Shaping a nanobody against a Cupriavidus YbjN domain-containing protein

A tryptophan on one of the target's helices is the landmark of this site, with nonpolar side chains beside it and charged ones around the edges. The target is a YbjN domain-containing protein from Cupriavidus, possibly just one domain of it, and the binder is a nanobody.

Target sequence: MNQYAEQFKDFLEKALADPELAAVAQPGQDFEADSFRCFALQTVYGTVLIDTSYGFVNSRFVSIVTFSWLRKLGEGDLQKAVVLTVYLNQHGAMTIDSDGSFQWAFGRDDAQDKELAWRVLGHLFMGIEAQLSRLTTSF

Starting nanobody: DVQLQASGGGSVQAGGSLRLSCVASQNISTFLLLGWYRQVPGSQRERVALILGGYIDYAGSVEGRFTISRDNAKNSIYLQMNNLKPEDSAVYYCRALNDDPYWGQGTQVTVSS

Here is the predicted structure of the unmutated complex.
């Protein structure tokens, strides 16, 4: 896990210690599975895996934090669906927009971090709900 | 800039019901969080009920008695409060979050024995 992804993980874990946020999401056990490193959130929708990589947004180097919802489809079958992507720059700022508008700083103020954690969870849960809607048969 | 207008508070005897309403000045269909908090003097605001990305969460003290709902066409959220108890007496605030957090003006709920 790179330095900026580690700072994001620390921000999120600290914010989730708040009892209000803990009611809907808690840090899971960190683990390394074969060829990648990730950590988990245990949410009211089940397990969400968070893994990190690198990329470029508008020719600038960024860390990419990918949230994948784990869903069991049947005996032994496990689906991993990406439900949120967050981009981090080197200044401790984040965005969910791939256009590079890094408008949300983290790790600087506890009250602001709590609101940002709600924003992250809100986007995450909307992403999971969109996956659930795609599974609903419509006639 | 979002304005939230809360209403529906009042006085009721224990065991009674009230319905709170909160009207937003903008479309709420894409809001990340909609909810109700309450506060008694000298205490922090406490969560009552939230809609977070489609998931509904209640504080344990109100589960089974209170129901949060939304009407996107009316830009409104509601809190149906049944079987009210004196300890439910508080100022109730609606809250919304899109890119920024917003709070409504409070509405007083008073439950007498």
């Amino acid at each position: 896990m790179n330095q900026y992804a580690e700072q994001f993980k620390d921000f999120l874990e600290k914010a989730l210690a708040d009892p209000e946020l803990a009611a809907v999401a808690q840090p899971g056990q960190d683990f390394e599975a074969d060829s990648f490193r990730c950590f988990a959130l245990q949410t009211v929708y089940g397990t969400v895996l968070i893994d990190t990589s690198y990329g470029f947004v508008n020719s600038r180097f960024v860390s990419i934090v990918t949230f994948s919802w784990l869903r069991k489809l049947g005996e032994g079958d496990l689906q991993k669906a990406v439900v949120l992507t967050v981009y981090l720059n080197q200044h401790g700022a984040m965005t969910i927009d791939s256009d590079g508008s890094f408008q949300w700083a983290f790790g600087r103020d506890d009250a602001q971090d709590k609101e940002l954690a709600w924003r992250v969870l809100g986007h995450l849960f909307m992403g999971i709900e969109a996956q659930l809607s795609r599974l609903t048969t419509s006639f | 800039d979002v304005q939230l207008q809360a209403s529906g508070g009042g006085s009721v005897q224990a065991g009674g019901s009230l319905r709170l309403s909160c009207v937003a000045s903008q479309n709420i269909s894409t809001f990340l969080l909609l909810g109700w908090y309450r506060q008694v003097p000298g205490s922090q605001r406490e969560r009552v009920a939230l809609i977070l990305g489609g998931y509904i969460d209640y504080a344990g003290s109100v589960e089974g008695r209170f129901t949060i709902s939304r009407d996107n066409a009316k830009n409104s959220i509601y809190l149906q409060m049944n079987n009210l108890k004196p300890e439910d007496s508080a100022v109730y605030y609606c809250r919304a979050l899109n890119d920024d957090p917003y709070w409504g003006q409070g509405t007083q709920v008073t439950v007498s024995s």

Residues are numbered sequentially along each chain, without an antibody numbering scheme. All structures and outcomes here come from computation, and none has been measured in an assay.

In the starting model, the binder's L33, L50, L52 and L97 gather around the target's W118. The binder's Y37 hydrogen-bonds to the target's E20, and its R95 forms a salt bridge with the target's E115. Each candidate is made from the best design so far and compared with it.

1. What do F to Y at position 31 and L to Y at position 52 do to predicted binding? They weaken it greatly. The binder's F31 in CDR1 only grazes the target's M126, while L52 in CDR2 nestles among the target's V24, W118, L121, G122 and F125. The candidate has no reliable pose. Crowding at position 52 is plausible, though the pair cannot be separated.

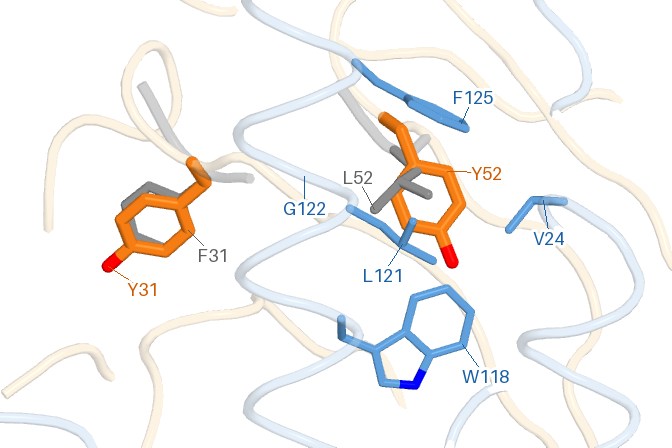
F to Y at position 31 and L to Y at position 52, laid onto the earlier pose near the target's V24, W118 and F125, with old side chains gray, new ones orange and target residues blue. Dashes in these pictures mark polar contacts in a single prediction; only those that persist from model to model count as bonds in the text.

2. Does D to L at position 99 reduce predicted affinity? Yes, sharply. The binder's D99 in CDR3 hydrogen-bonds through its backbone to the target's R119, and with leucine the model finds no dependable placement. Leucine has the same backbone atoms, so aspartate may matter for shaping the loop or for its negative charge near the arginine.

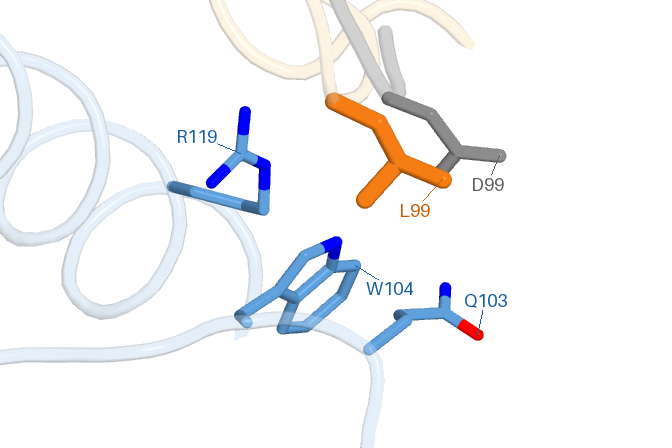
D to L at position 99, laid onto the earlier pose near the target's Q103, W104 and R119.

3. Is D to Y at position 100 a substitution to regret? Probably, as predicted binding gets far worse. The binder's D100 only brushes the target's R119, and the tyrosine candidate cannot be docked with confidence. So faint a contact does not explain the loss, though another negative charge near R119 is gone.

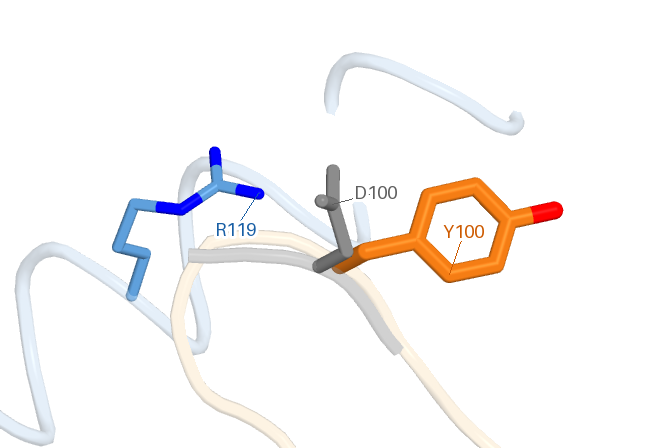
D to Y at position 100, laid onto the earlier pose near the target's R119.

4. Is predicted binding up, down or flat after L to I at position 33? Down, a long way. The binder's L33 in CDR1 rests against the target's W118, whereas isoleucine leaves the pose uncertain. The two side chains are equally large and similarly nonpolar, which suggests that isoleucine's branch next to the backbone fits poorly.

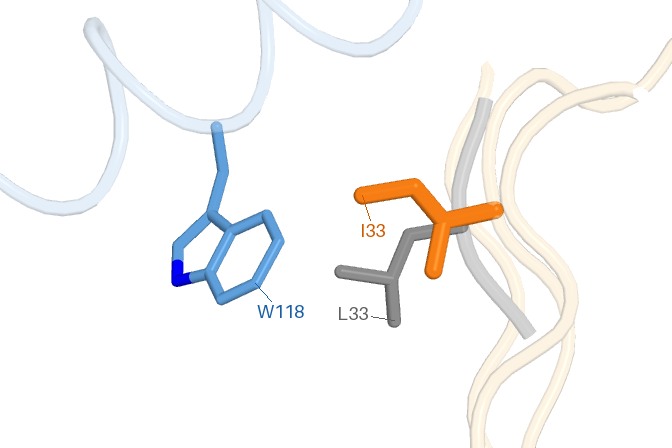
L to I at position 33, beside the target's W118.

5. Do T to V at position 30 and D to M at position 99 improve modelled binding? No, it is much worse. The binder's T30 makes only glancing contact with the target's M126, and D99 supplies the backbone bond to the target's R119. No trustworthy pose remains. This echoes the earlier loss of aspartate 99, although valine may contribute.

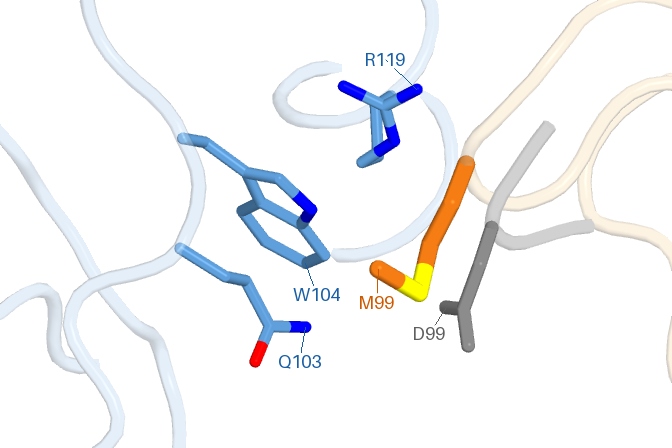
D to M at position 99, laid onto the earlier pose near the target's Q103, W104 and R119.

6. Is the candidate with L to M at position 33 predicted to be the better binder? No, it is comparable, and the starting design stays. Methionine lies against the target's W118 as leucine does. Both are nonpolar and unbranched at the first side-chain carbon, which may be why methionine is tolerated where isoleucine is not.

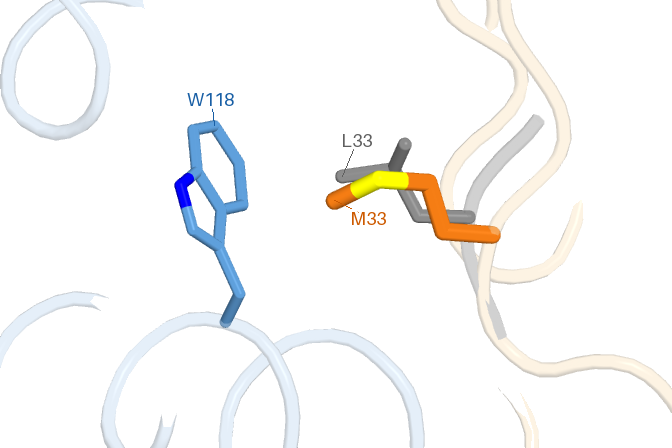
L to M at position 33, beside the target's W118.

7. What do T to L at position 30 and G to H at position 54 do to predicted binding? They weaken it. The binder's T30 skims the target's M126, and G54 in CDR2 skims the target's Y45 and E129. With both enlarged, the model is unsure where the nanobody sits. These light contacts do not reveal which substitution is responsible.

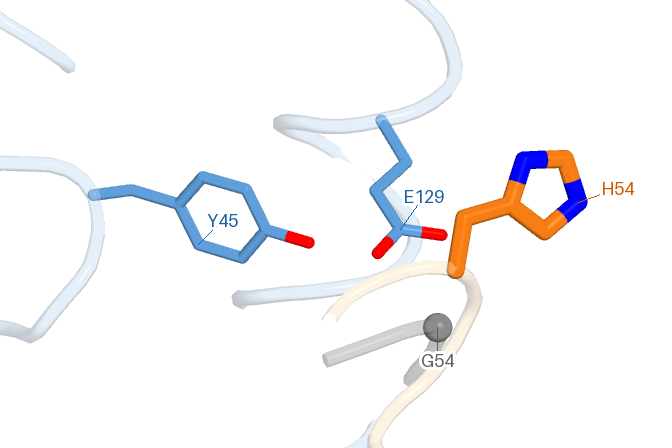
G to H at position 54, near the target's Y45 and E129.

8. Do G to P at position 53 and Y to F at position 55 lower the expected affinity? Yes, by a wide margin. The binder's G53 lies lightly against the target's Y45, G122, F125, M126 and E129. The binder's Y55 packs against the target's V24, V44, Y45 and F125, with a bond from its backbone to Y45. The candidate has no settled pose. Proline restricts the backbone and could distort CDR2, but this pair alone cannot establish that.

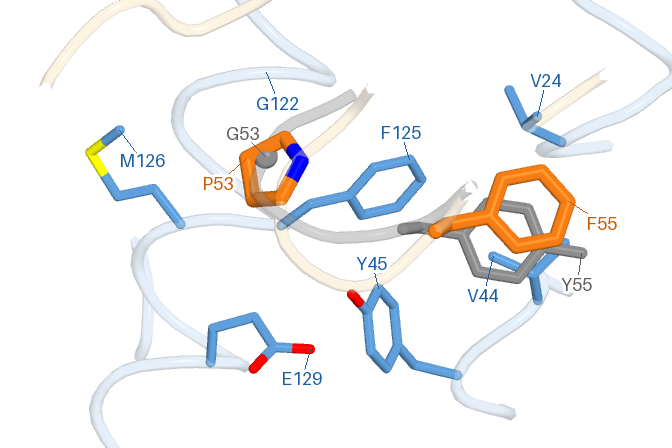
G to P at position 53 and Y to F at position 55, near the target's V24, V44, Y45, F125 and M126.

9. Would Y to N at position 55 be a regrettable order? Probably, since computed binding falls steeply. The binder's tyrosine covers a largely nonpolar patch formed by the target's V24, V44, Y45 and F125, and asparagine yields no convincing pose. A short, polar amide is likely a poor replacement for a broad ring here.

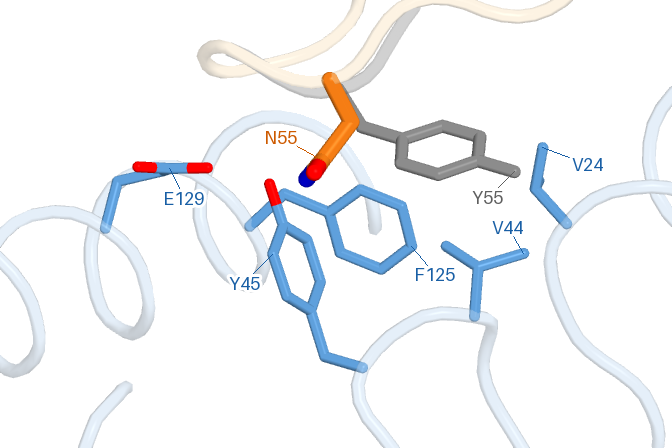
Y to N at position 55, laid onto the earlier pose near the target's V24, V44, Y45 and F125.

10. Does predicted binding rise, fall or hold after G to Y at position 54 and D to M at position 99? It falls heavily. The binder's G54 lightly touches the target's Y45 and E129, and D99 bonds to the target's R119, but the candidate cannot be placed reliably. Either a bulky ring at 54 or the missing aspartate could account for this.

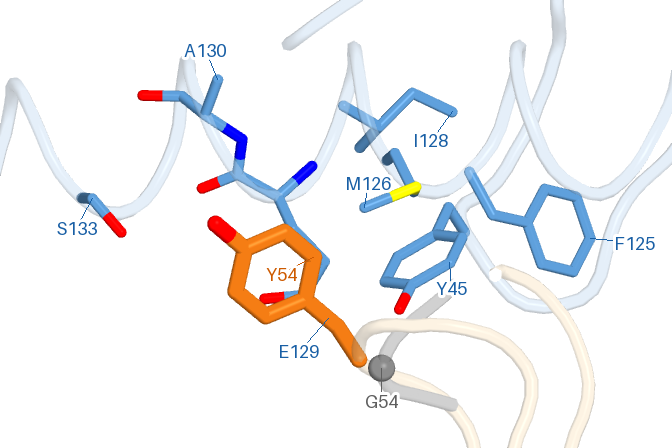
G to Y at position 54, laid onto the earlier pose near the target's Y45, F125, M126 and E129.

11. Does L to F at position 52 make the nanobody bind better in the model? No, far worse. Leucine fits among the target's V24, W118, L121, G122 and F125, while phenylalanine gives no credible pose. This substitution stands alone and adds no polar group, so the likely trouble with both rings tried here is their size and rigid shape.

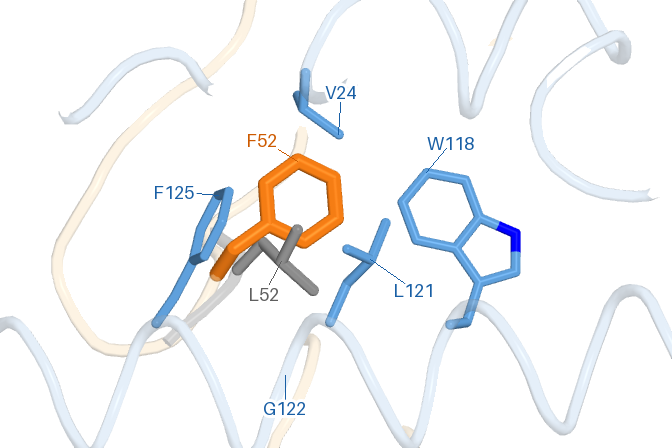
L to F at position 52, laid onto the earlier pose among the target's V24, W118, L121, G122 and F125.

12. Is the candidate with Y to F at position 55 predicted to bind better? Yes, and it becomes the best design so far. The ring still covers the target's V24, V44 and F125 but gives up its contacts with Y45. The backbones of the binder's F55 and G54 now hydrogen-bond to the target's E129, while the binder's L32 loses its packing on the target's M126. The gain may come from CDR2 settling against E129. It also points to proline as the problem in candidate 8.

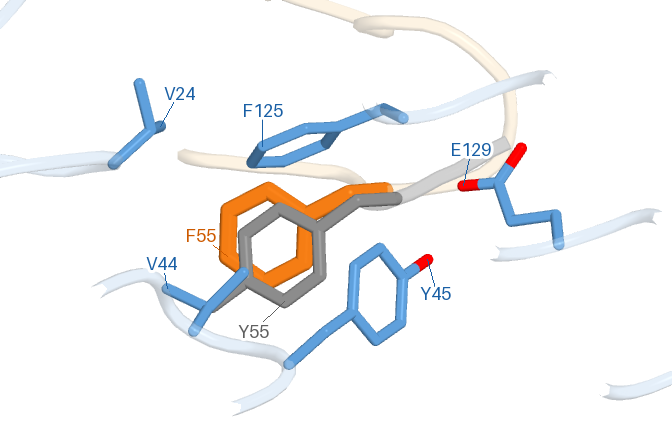
Y to F at position 55, near the target's V24, V44, Y45, F125 and E129.

13. What does L to F at position 50 do to predicted binding? It weakens it severely. Phenylalanine in this CDR2 position packs against the target's W118 as leucine does, but the pose shifts. The binder's L52 loses the target's V24, and the backbone bonds from G54 and F55 to the target's E129 disappear. The larger ring seems to keep its own contact at its neighbors' expense.

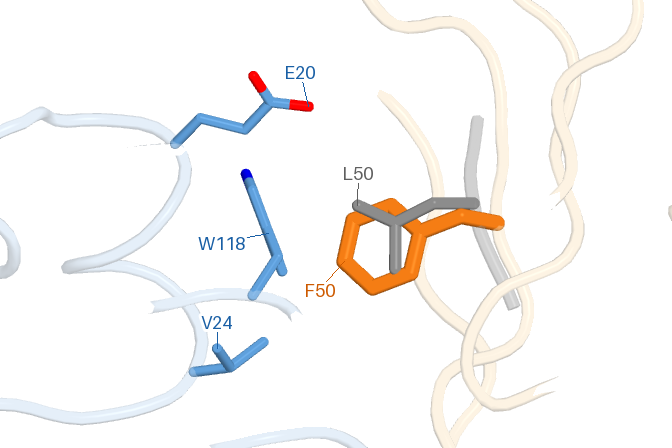
L to F at position 50, near the target's E20, V24 and W118.

14. Does P to T at position 101 reduce computed affinity? Yes, it does. The binder's P101 in CDR3 packs against the target's E115, and threonine trades that packing for a hydrogen bond to the same residue. The new bond apparently fails to compensate, perhaps because proline also stiffens the loop.

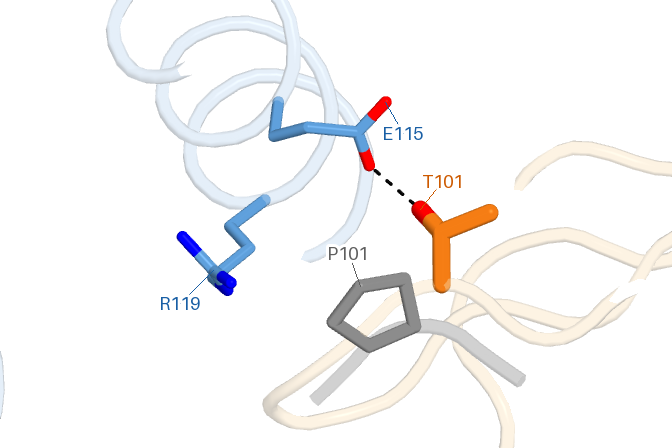
P to T at position 101, near the target's E115 and R119.

15. Are L to D at position 32 and L to Q at position 33 substitutions to regret? Probably, because predicted binding is far poorer. The binder's L32 packs against the target's R119, G122 and H123, and L33 against W118. The candidate adopts a different pose, in which D32 has no stable contact and Q33 hydrogen-bonds to the backbone of the target's L78. Making both positions polar likely removes the nonpolar surface that holds CDR1 on this helix.

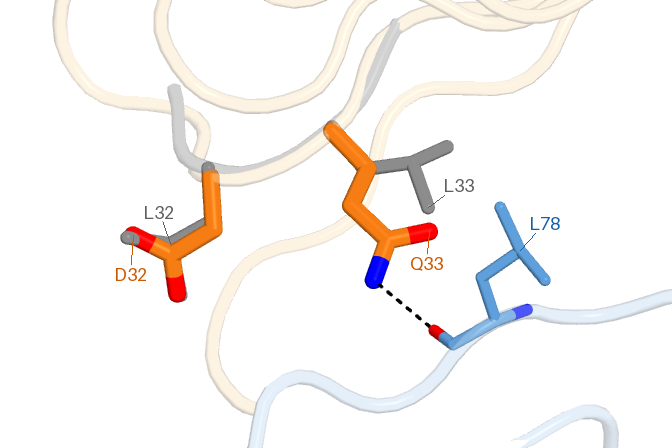
L to D at position 32 and L to Q at position 33, with the old binder laid onto the new pose near the target's L78.

16. Is modelled binding up, down or flat after G to A at position 53? Up, and this candidate, which keeps F55, is now the best design so far. The binder's glycine only grazes the target's M126 and E129, whereas alanine packs against F125 and M126. The binder's L32 also regains M126. A methyl group seems to fill a small nonpolar gap without the backbone constraints of proline.

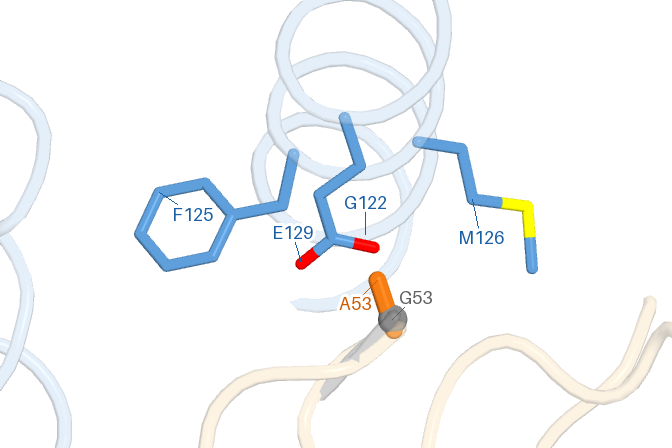
G to A at position 53, near the target's G122, F125, M126 and E129.

17. Does G to K at position 54 strengthen predicted binding? No, it is much weaker. Lysine might seem a natural partner for the target's E129, but it merely packs against it, and glycine's backbone bond to that residue is lost. The binder's L32 also slips off the target's M126. The long side chain probably disturbs the loop's close approach.

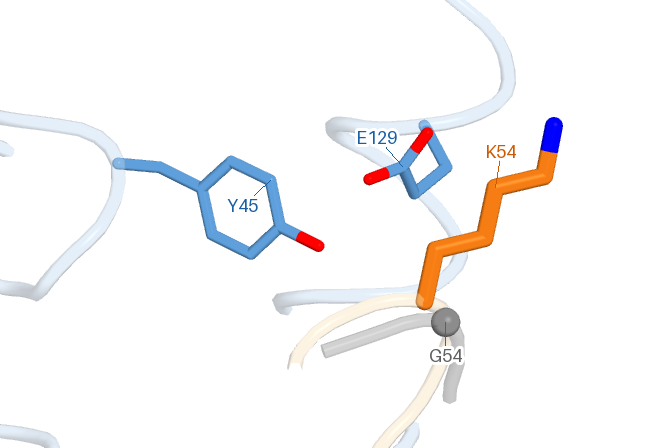
G to K at position 54, near the target's Y45 and E129.

18. Is the candidate with G to S at position 54 and F to Y at position 55 predicted to be the better binder? Yes, and it becomes the best design so far, with A53 retained. The binder's S54 keeps the backbone bond to the target's E129 and adds one from its side chain. Y55 covers the target's V24, V44 and F125 just as phenylalanine does. Serine's small hydroxyl is a plausible source of the gain, but neither substitution is tested alone on this background.

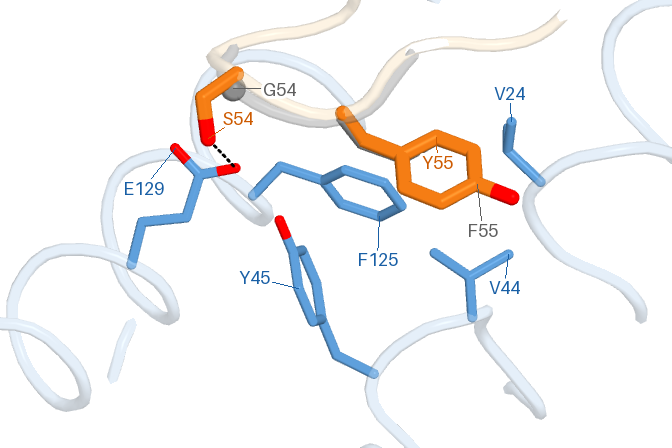
G to S at position 54 and F to Y at position 55, near the target's V24, V44, F125 and E129.

That candidate is the best overall, predicted to bind far better than the start and modelled with a confident interface. Position 55 has returned to tyrosine, so the net substitutions are G to A at position 53 and G to S at position 54.

Final nanobody: DVQLQASGGGSVQAGGSLRLSCVASQNISTFLLLGWYRQVPGSQRERVALILASYIDYAGSVEGRFTISRDNAKNSIYLQMNNLKPEDSAVYYCRALNDDPYWGQGTQVTVSS

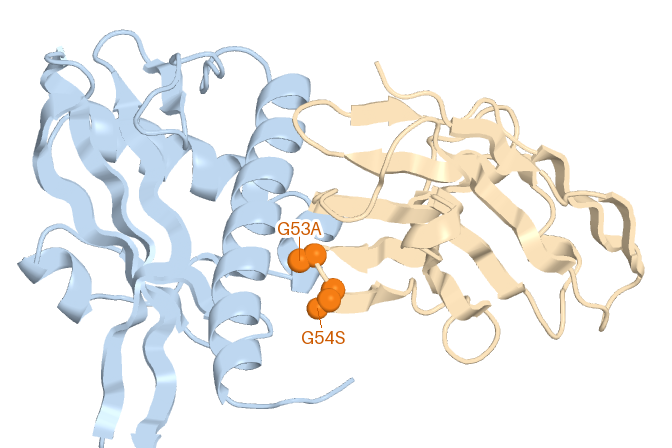
The final complex, with the target pale blue, the binder pale orange and the side chains that differ from the start as orange spheres.

The predictions favor a closely fitted nonpolar center. The binder's L33, L50, L52 and L97 pack around the target's W118, and L32 lies along the same helix from R119 to M126. Methionine is tolerated at 33, but isoleucine there, rings at 50 or 52, and polar residues at 32 and 33 together all fare badly.

In CDR2, the predictions favor alanine at 53 against the target's F125 and M126, a small residue such as serine at 54 that can bond to the target's E129, and an aromatic ring at 55 over the target's V24, V44 and F125. Tyrosine and phenylalanine can each serve at 55, while asparagine does poorly. Lysine at 54 is disfavored, and rings at 54 or proline at 53 are suspect, though they appear only in paired substitutions.

At the edges, the final model keeps the binder's Y37 and R47 against the target's E20 and its R95 paired with the target's E115, positions that no candidate varies. In CDR3, the predictions favor keeping P101 against the target's E115 and the aspartates at 99 and 100 near the target's R119, with D99 also packing against the target's W104. Nonpolar or aromatic replacements for those aspartates are best avoided.